Our target was the PBECR2 nuclease fold domain-containing protein from Sedimentibacter.

Target sequence: MSEKFDIDNVVENVYELGLLKLSIIELLGIEAQESKILISKDKITYTKKHCKDYSCYDEFKLHTEAAPEIIESPDYVGIHPKGDSIVFIKEISKNVLVAVRLSNTDKKWVKTIYPITDAKLNNYIRSGRLKKVDK

Starting nanobody: QVQLQESGGGLVQPGGSLRLSCAASGSISSGDLVGWYRQAPGKQREPVAISVDEDVPFYAEPVKGRFTISRDNAQNKVYLQMNSLKPEDTAVYYCWLFSDRTERLSWGQGTQVTVSS

This is the structural model for those sequences.
Amino acid sequence: MSEKFDIDNVVENVYELGLLKLSIIELLGIEAQESKILISKDKITYTKKHCKDYSCYDEFKLHTEAAPEIIESPDYVGIHPKGDSIVFIKEISKNVLVAVRLSNTDKKWVKTIYPITDAKLNNYIRSGRLKKVDK
Amino acid sequence: QVQLQESGGGLVQPGGSLRLSCAASGSISSGDLVGWYRQAPGKQREPVAISVDEDVPFYAEPVKGRFTISRDNAQNKVYLQMNSLKPEDTAVYYCWLFSDRTERLSWGQGTQVTVSS
């Protein structure tokens, strides 16, 4: 199960945020296996570059710590145009994107977490980059 | 590996001010994240302020409007100006730096701030 994810109290080198489920793999049509989705201590610090995309620190913290929920029950999933990462998108208050690096192993690493605008989300949908995940 | 050393802590009365400095042993680049955490006795570390890029600061809610983070990349220094200090600001203050280029996190040794009558 995923560990408690508190970006201000990072005591472990690695946190498990969730699972790349078989249903998502099938929806995306990719060669992958069910995998743990992990974030490193250093990547948690890196994501703090996205404070500027929010109005205050508490908003940034709330949306970033939603990453396990975003992975567990995304609204949309897709493959980055370069083919090197899976994106998970869910509306919390803002739409948040979690990018997860593809690999040939059963472990996938978070690359970045940031909010996207409604306009950018719509552009991704219209271009065919995203698949809606049925509830 | 960048080394960090804080200074400027001390004892101050409520309502007073202090300016903390953090000296880095290596270059601070405009893309680096720099910030401050604090830890009171028996509590977990909590965020105070972050400087994203050289001119975009963010603050934890308890210090918003009273504290100002700044940096001088040419002098390899980070500052925390603390105004309108309250007893609940009493803590050890740690500066930290996350290098954009190396993706490595560095912590300072901490400096004690005590706000008491």
């Amino acid at each position: 199960m995923s560990e408690k994810f508190d970006i201000d109290n990072v005591v472990e080198n690695v946190y498990e945020l969730g699972l790349l489920k078989l249903s998502i793999i099938e929806l995306l049509g990719i060669e992958a296996q069910e995998s743990k989705i992990l974030i490193s201590k250093d990547k948690i610090t890196y994501t703090k570059k996205h404070c500027k995309d929010y109005s205050c620190y508490d908003e940034f913290k709330l949306h970033t710590e939603a990453a396990p929920e975003i992975i567990e029950s995304p609204d949309y999933v897709g493959i980055h145009p370069k083919g090197d990462s899976i994106v998970f998108i869910k509306e919390i208050s803002k739409n948040v994107l979690v990018a997860v690096r593809l690999s040939n192993t059963d472990k996938k690493w978070v690359k970045t977490i940031y909010p996207i605008t409604d306009a950018k989300l719509n552009n991704y949908i219209r271009s065919g980059r995203l698949k809606k995940v049925d509830k | 590996q960048v080394q960090l050393q804080e200074s400027g802590g001390g004892l101050v009365q409520p309502g007073g001010s202090l300016r903390l400095s953090c000296a880095a042993s290596g270059s601070i680049s405009s893309g680096d994240l720099v910030g401050w955490y604090r830890q009171a006795p028996g509590k977990q570390r909590e965020p105070v302020a972050i400087s994203v890029d050289e001119d975009v600061p963010f603050y934890a809610e308890p210090v918003k409007g009273r504290f100002t983070i700044s940096r001088d990349n040419a002098q390899n220094k980070v500052y925390l100006q603390m105004n309108s200090l309250k007893p609940e600001d009493t803590a050890v203050y740690y500066c930290w730096l996350f290098s954009d280029r190396t993706e490595r996190l560095s912590w300072g040794q901490g400096t004690q701030v005590t706000v008491s009558s």

Every structure and every change in binding here was computed, not measured.

## Variant 1

We began with the binder carrying L33->I/V52->P, which was predicted to underperform the starting sequence by far. Binder L33 had rested against target K48 and K49, and binder V52 against K49 and K52. The variant could not be placed reliably on the target, so the contacts offered no explanation. The starting design remained the parent sequence.

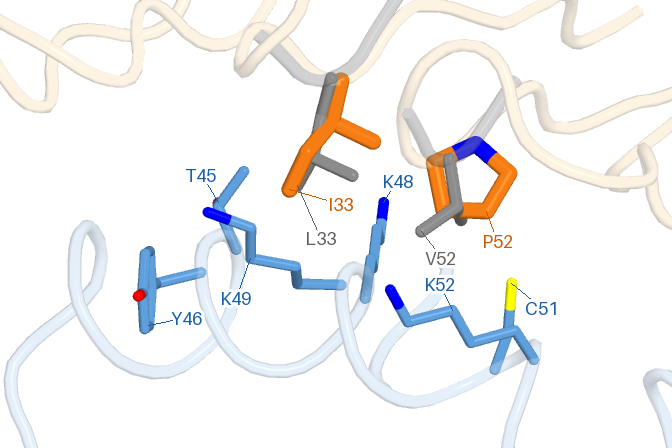
L33->I/V52->P near target K48, K49 and K52, with old side chains gray, new ones orange and target residues blue. Throughout, dashed lines are the polar contacts of just the one model drawn; only those that persist from model to model count as bonds in the text.

## Variant 2

The binder bearing D100->N was predicted to engage the target less tightly than the parent sequence, and was dropped. In CDR3, D100 had formed a salt bridge with target K49. Asparagine has a similar shape but no charge, so lost attraction was a plausible cause, though the new pose was uncertain.

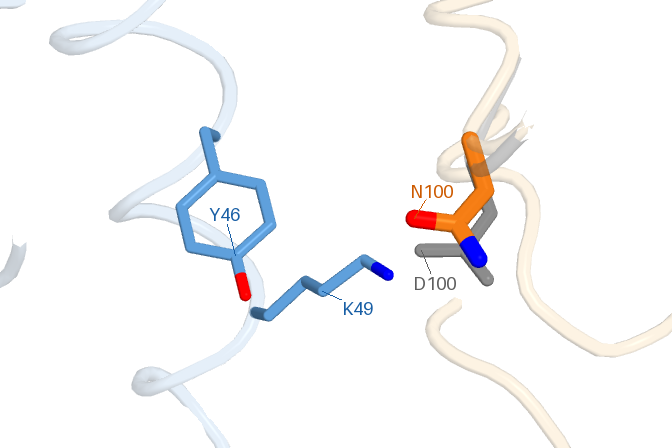
D100->N, overlaid on the earlier pose, beside target Y46 and K49.

## Variant 3

The computed affinity of the F98->Y variant came out behind the parent sequence, which we kept. F98 in CDR3 had nestled against target D42, T45 and Y46. Perhaps that helical patch had no room for an added hydroxyl, but there was no dependable model to check.

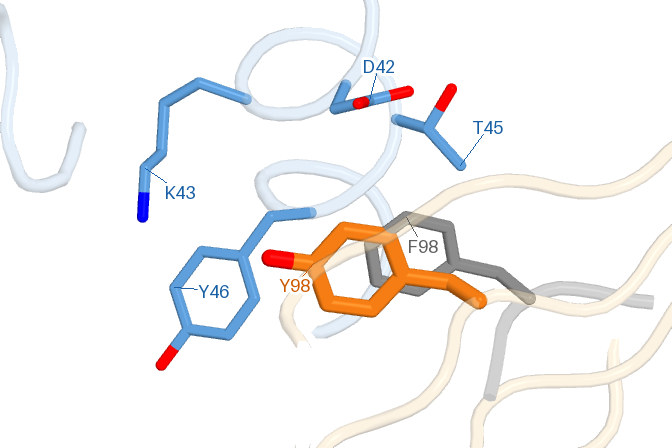
F98->Y with target D42, K43, T45 and Y46.

## Variant 4

For L33->D/F98->V, the predicted effect on binding was strongly unfavorable, and the parent sequence stayed. Binder L33 had covered target K48 and K49, and binder F98 the patch around Y46. No clear pose emerged. Both replacements offered less nonpolar surface, a loss that an acid near the lysines apparently could not offset.

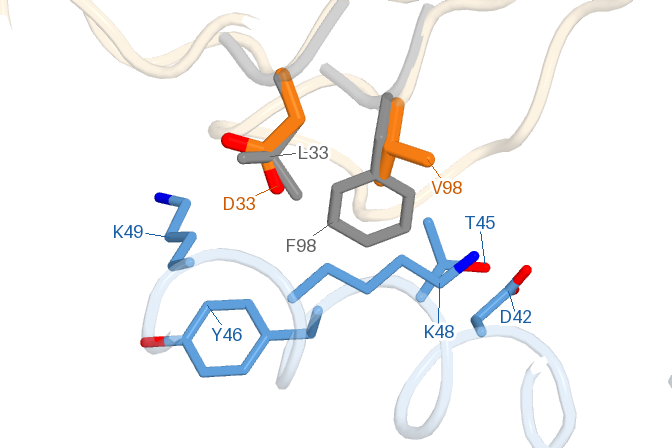
L33->D/F98->V, overlaid on the earlier pose, near target D42, T45, Y46, K48 and K49.

## Variant 5

Next came F58->E/Y59->F, which greatly underperformed the parent sequence in predicted binding and was discarded. In CDR2, F58 had lain against target C51 and C56, while Y59 grazed target Y57. Putting a charge against largely nonpolar cysteines may have been costly, but the pose was unresolved and the mutations came together.

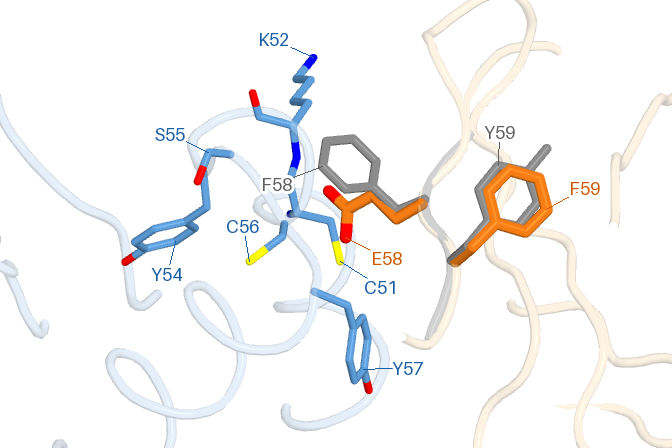
F58->E/Y59->F, overlaid on the earlier pose, near target C51, C56 and Y57.

## Variant 6

With G31->D/V56->H/F58->M/D100->E, the binder was predicted to engage the target far more tightly, and it became the parent sequence. Binder H56 leaned on target K52, which valine had only brushed. Flexible, nonpolar M58 kept the contacts with target C51 and C56, and binder I50 now reached C51 too. E100 preserved the salt bridge to target K49, while binder D31 made no lasting contact. A snugger CDR2 seemed a likely contributor, though no single mutation could take the credit.

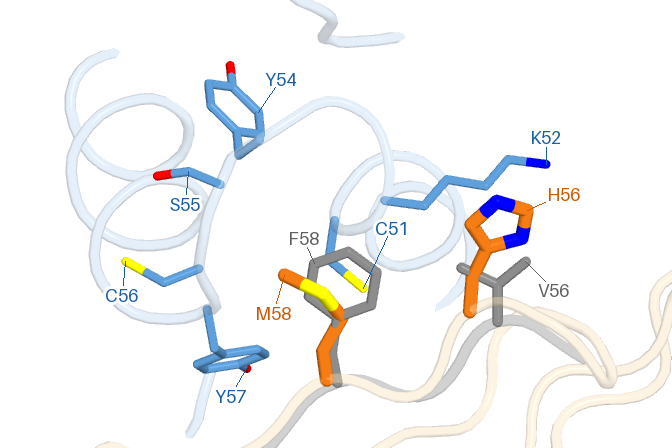
F58->M and V56->H near target C51, K52, C56 and Y57.

## Variant 7

The modelled affinity of the P57->T variant came out ahead of the parent sequence, so it was carried forward. Neither residue at this CDR2 position held a contact with the target. Removing proline's backbone constraint may have helped its neighbors H56 and M58 settle, but the contacts themselves did not explain the gain.

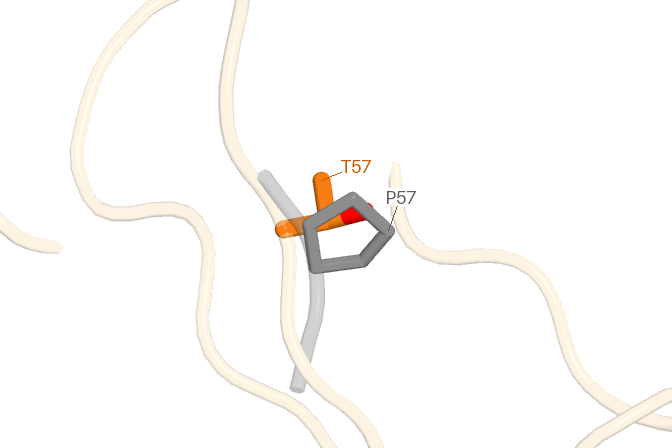
P57->T, with no target residue close enough to draw.

## Variant 8

For D31->G/H56->V/M58->F/E100->D, which restored four starting residues, the prediction was strongly unfavorable, and the parent sequence stood. In the parent's model, binder D31 had a backbone hydrogen bond with target K49. That disappeared, as did the contacts of binder positions 56 and 100, although F58 still met the target's cysteines. The losses spread: binder I50 left target C51, V52 left target K49, and D53 lost its salt bridge to target K52.

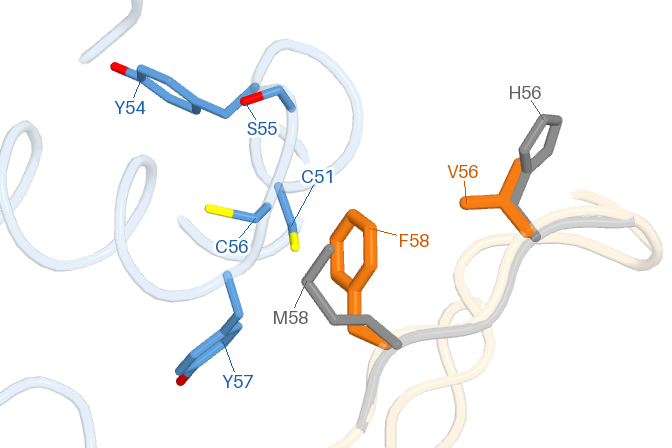
M58->F and H56->V near target C51, S55, C56 and Y57, with the old binder overlaid on the new pose.

## Variant 9

The binder carrying D31->T/I50->T/D53->L/Y59->D fell far short of the parent sequence in predicted binding and was set aside. Binder I50 had sat against target C51 and Y57, and D53 had paired with target K52. Making the first polar and the second uncharged could each have hurt, but with four mutations and no trustworthy pose, the cause stayed open.

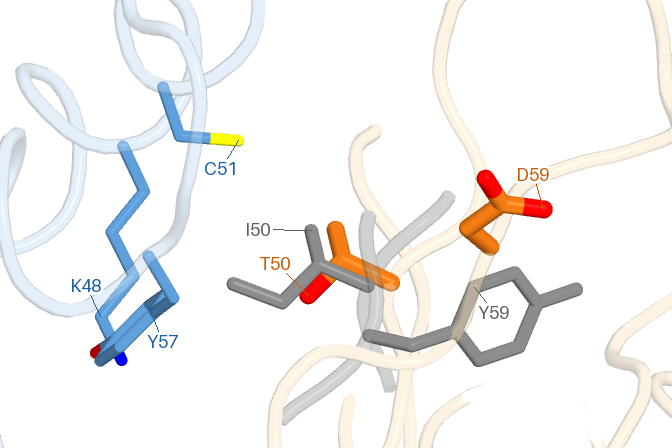
I50->T and Y59->D, overlaid on the earlier pose, with target K48, C51 and Y57.

## Variant 10

Bearing D31->G/E100->D, the binder was expected to hold the target about as tightly as the parent sequence, which we retained. Binder G31 kept the backbone hydrogen bond with target K49, and D100 kept the salt bridge, though not glutamate's additional packing. Here, either acid seemed sufficient.

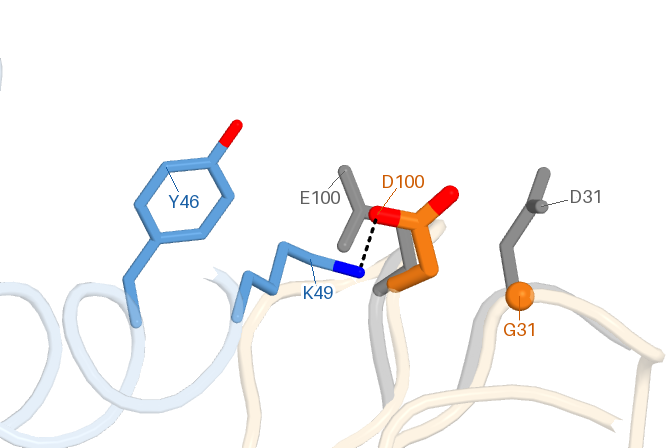
E100->D and D31->G beside target Y46 and K49.

## Variant 11

The predicted affinity of D32->S/L105->N came out far behind the parent sequence, so neither mutation was kept. D32 in CDR1 had made no stable contact, and L105 in CDR3 had only skimmed target T45. Such sparse contacts did not explain the drop, and the variant's placement was uncertain.

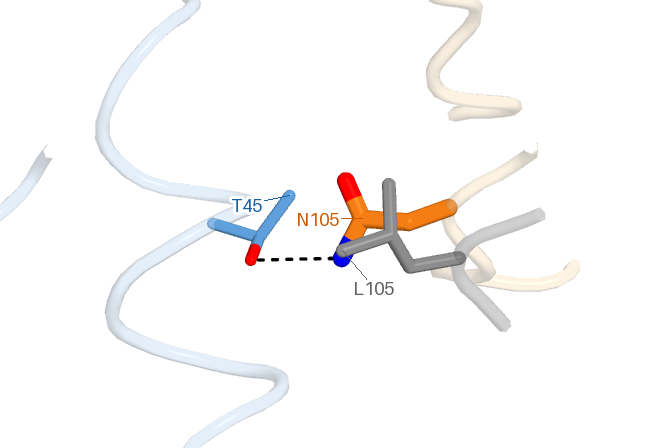
L105->N beside target T45.

## Variant 12

L33->H was evaluated alone, and the computed verdict was strongly unfavorable, leaving the parent sequence unchanged. This CDR1 leucine had lain along target K48 and K49. Lysines have long hydrocarbon stems, which probably suited an aliphatic side chain better than a polar ring, although histidine's position could not be established.

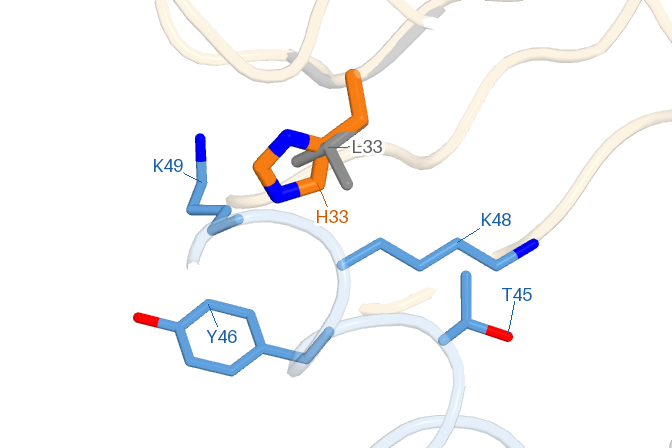
L33->H, overlaid on the earlier pose, near target K48 and K49.

## Variant 13

Then came H56->V/E100->D, which was predicted to underperform the parent sequence by a wide margin and was dropped. Binder V56 still touched target K52, and D100 still bridged to target K49, so the contacts said little. Since E100->D had been tolerated alongside D31->G, suspicion fell on losing the histidine, alone or together with shortening the acid.

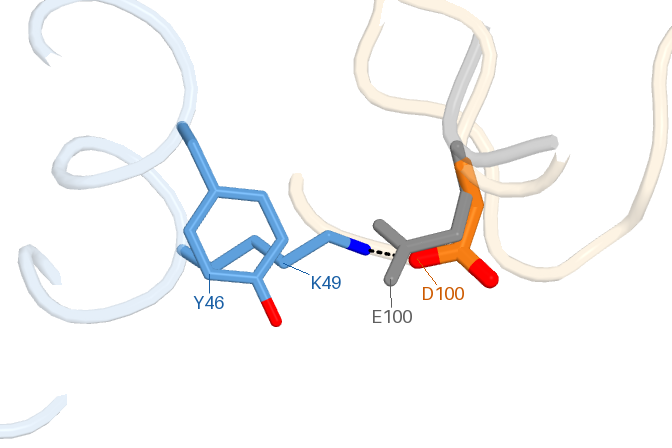
E100->D beside target Y46 and K49.

## Variant 14

The binder bearing M58->I/E103->G was modelled as engaging far less tightly than the parent sequence, which stayed. Binder M58 had spanned target C51, C56 and Y57, while E103 in CDR3 just brushed target D42 and K43. Branched isoleucine may have fitted poorly, or glycine may have loosened the loop; no reliable pose helped us decide.

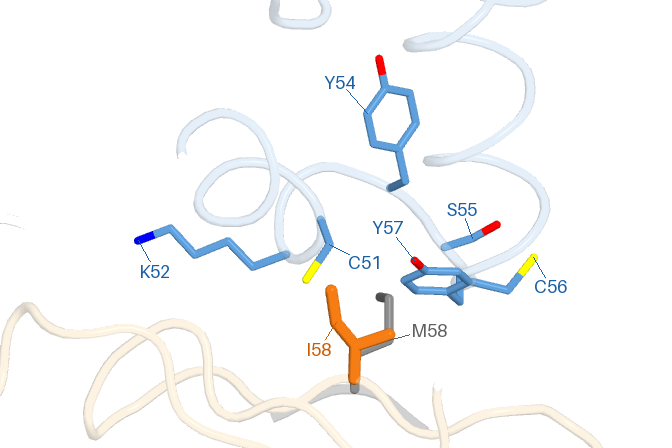
M58->I, overlaid on the earlier pose, near target C51, C56 and Y57.

## Variant 15

For V52->P/Y59->N, computed affinity came out ahead, and this became the parent sequence. P52 in CDR2 kept valine's contacts with target K49 and K52 and added C51, while N59, like tyrosine, only grazed target Y57. Framework Q44 gained contact with target N9, and binder D31 lost its hydrogen bond. Proline's compact ring may have suited the helix surface, but its effect was not isolated.

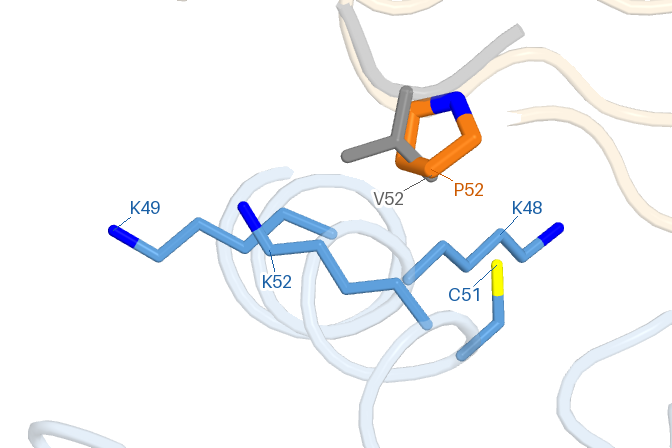
V52->P with target K48, K49, C51 and K52.

## Variant 16

For L33->I, the predicted effect was favorable, and it joined the parent sequence. Isoleucine met target K48 and K49 just as leucine had, while framework R45 gained a hydrogen bond to the backbone of target D8, suggesting a subtle reseating. Recall that I33 and P52 together had fared very poorly in the starting design: their value apparently depended on the surrounding sequence.

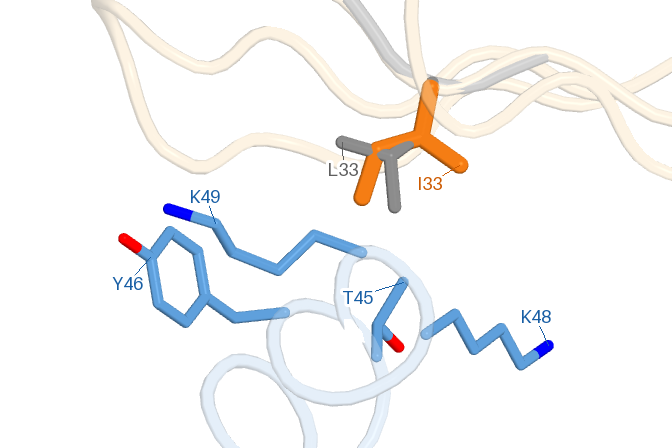
L33->I with target T45, Y46, K48 and K49.

## Variant 17

The binder carrying D53->Y/H56->R/F98->Y/R104->Y greatly underperformed the parent sequence in predicted binding and was not kept. Target K52 lost its acidic partner, binder D53, and its neighbor H56 became a positively charged arginine. Binder R104 had held no contact, while F98->Y had already been unfavorable alone. Several penalties may have combined, though the pose was unresolved.

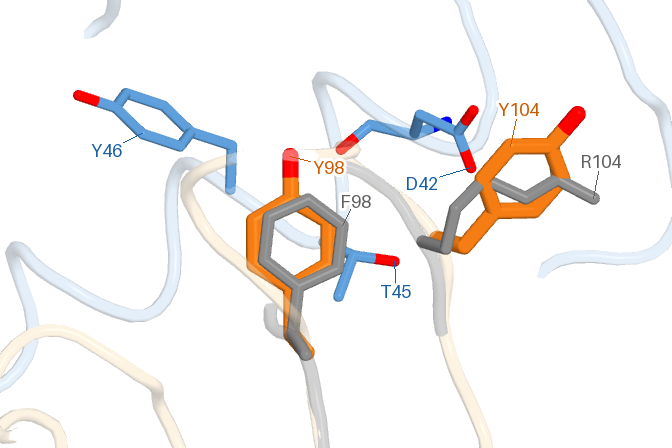
F98->Y and R104->Y, overlaid on the earlier pose, with target D42, T45 and Y46.

## What the predictions favored

The best design was variant 16, predicted to bind far better than the start. It carried G31->D/L33->I/V52->P/V56->H/P57->T/F58->M/Y59->N/D100->E.

Final sequence: QVQLQESGGGLVQPGGSLRLSCAASGSISSDDIVGWYRQAPGKQREPVAISPDEDHTMNAEPVKGRFTISRDNAQNKVYLQMNSLKPEDTAVYYCWLFSERTERLSWGQGTQVTVSS

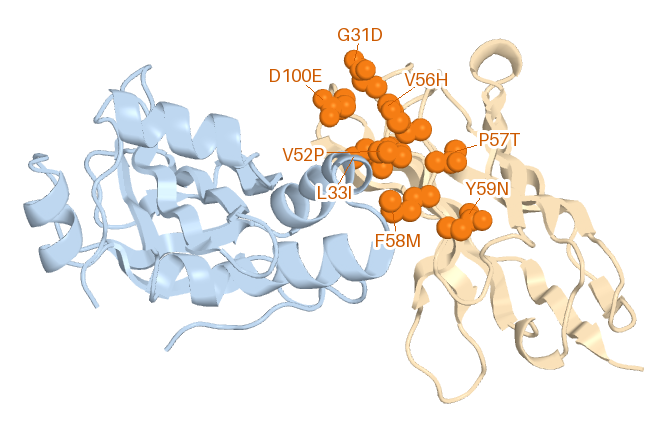
The final complex, with the target pale blue, the binder pale orange and mutated side chains as orange spheres.

The predictions favored a binder that laid nonpolar side chains along the target's helical lysines, K48, K49 and K52, using I33, I50, P52 and W96. Around target K52, they also favored the binder's acidic D53 and a histidine at 56. Binder M58 covered target C51, C56 and Y57, and binder F98 covered D42, T45 and Y46. The framework contributed too, with Y37, R45 and P47 gathered around target D8. An acid at binder position 100 was preferred to asparagine early on, although its salt bridge was not among the final model's main contacts.

The clearest things to avoid were histidine at binder position 33, tyrosine at 98 and loss of charge at 100. More tentatively, from combined mutations, the predictions argued against making 50 or 58 polar, removing the acid at 53, or giving up the histidine at 56.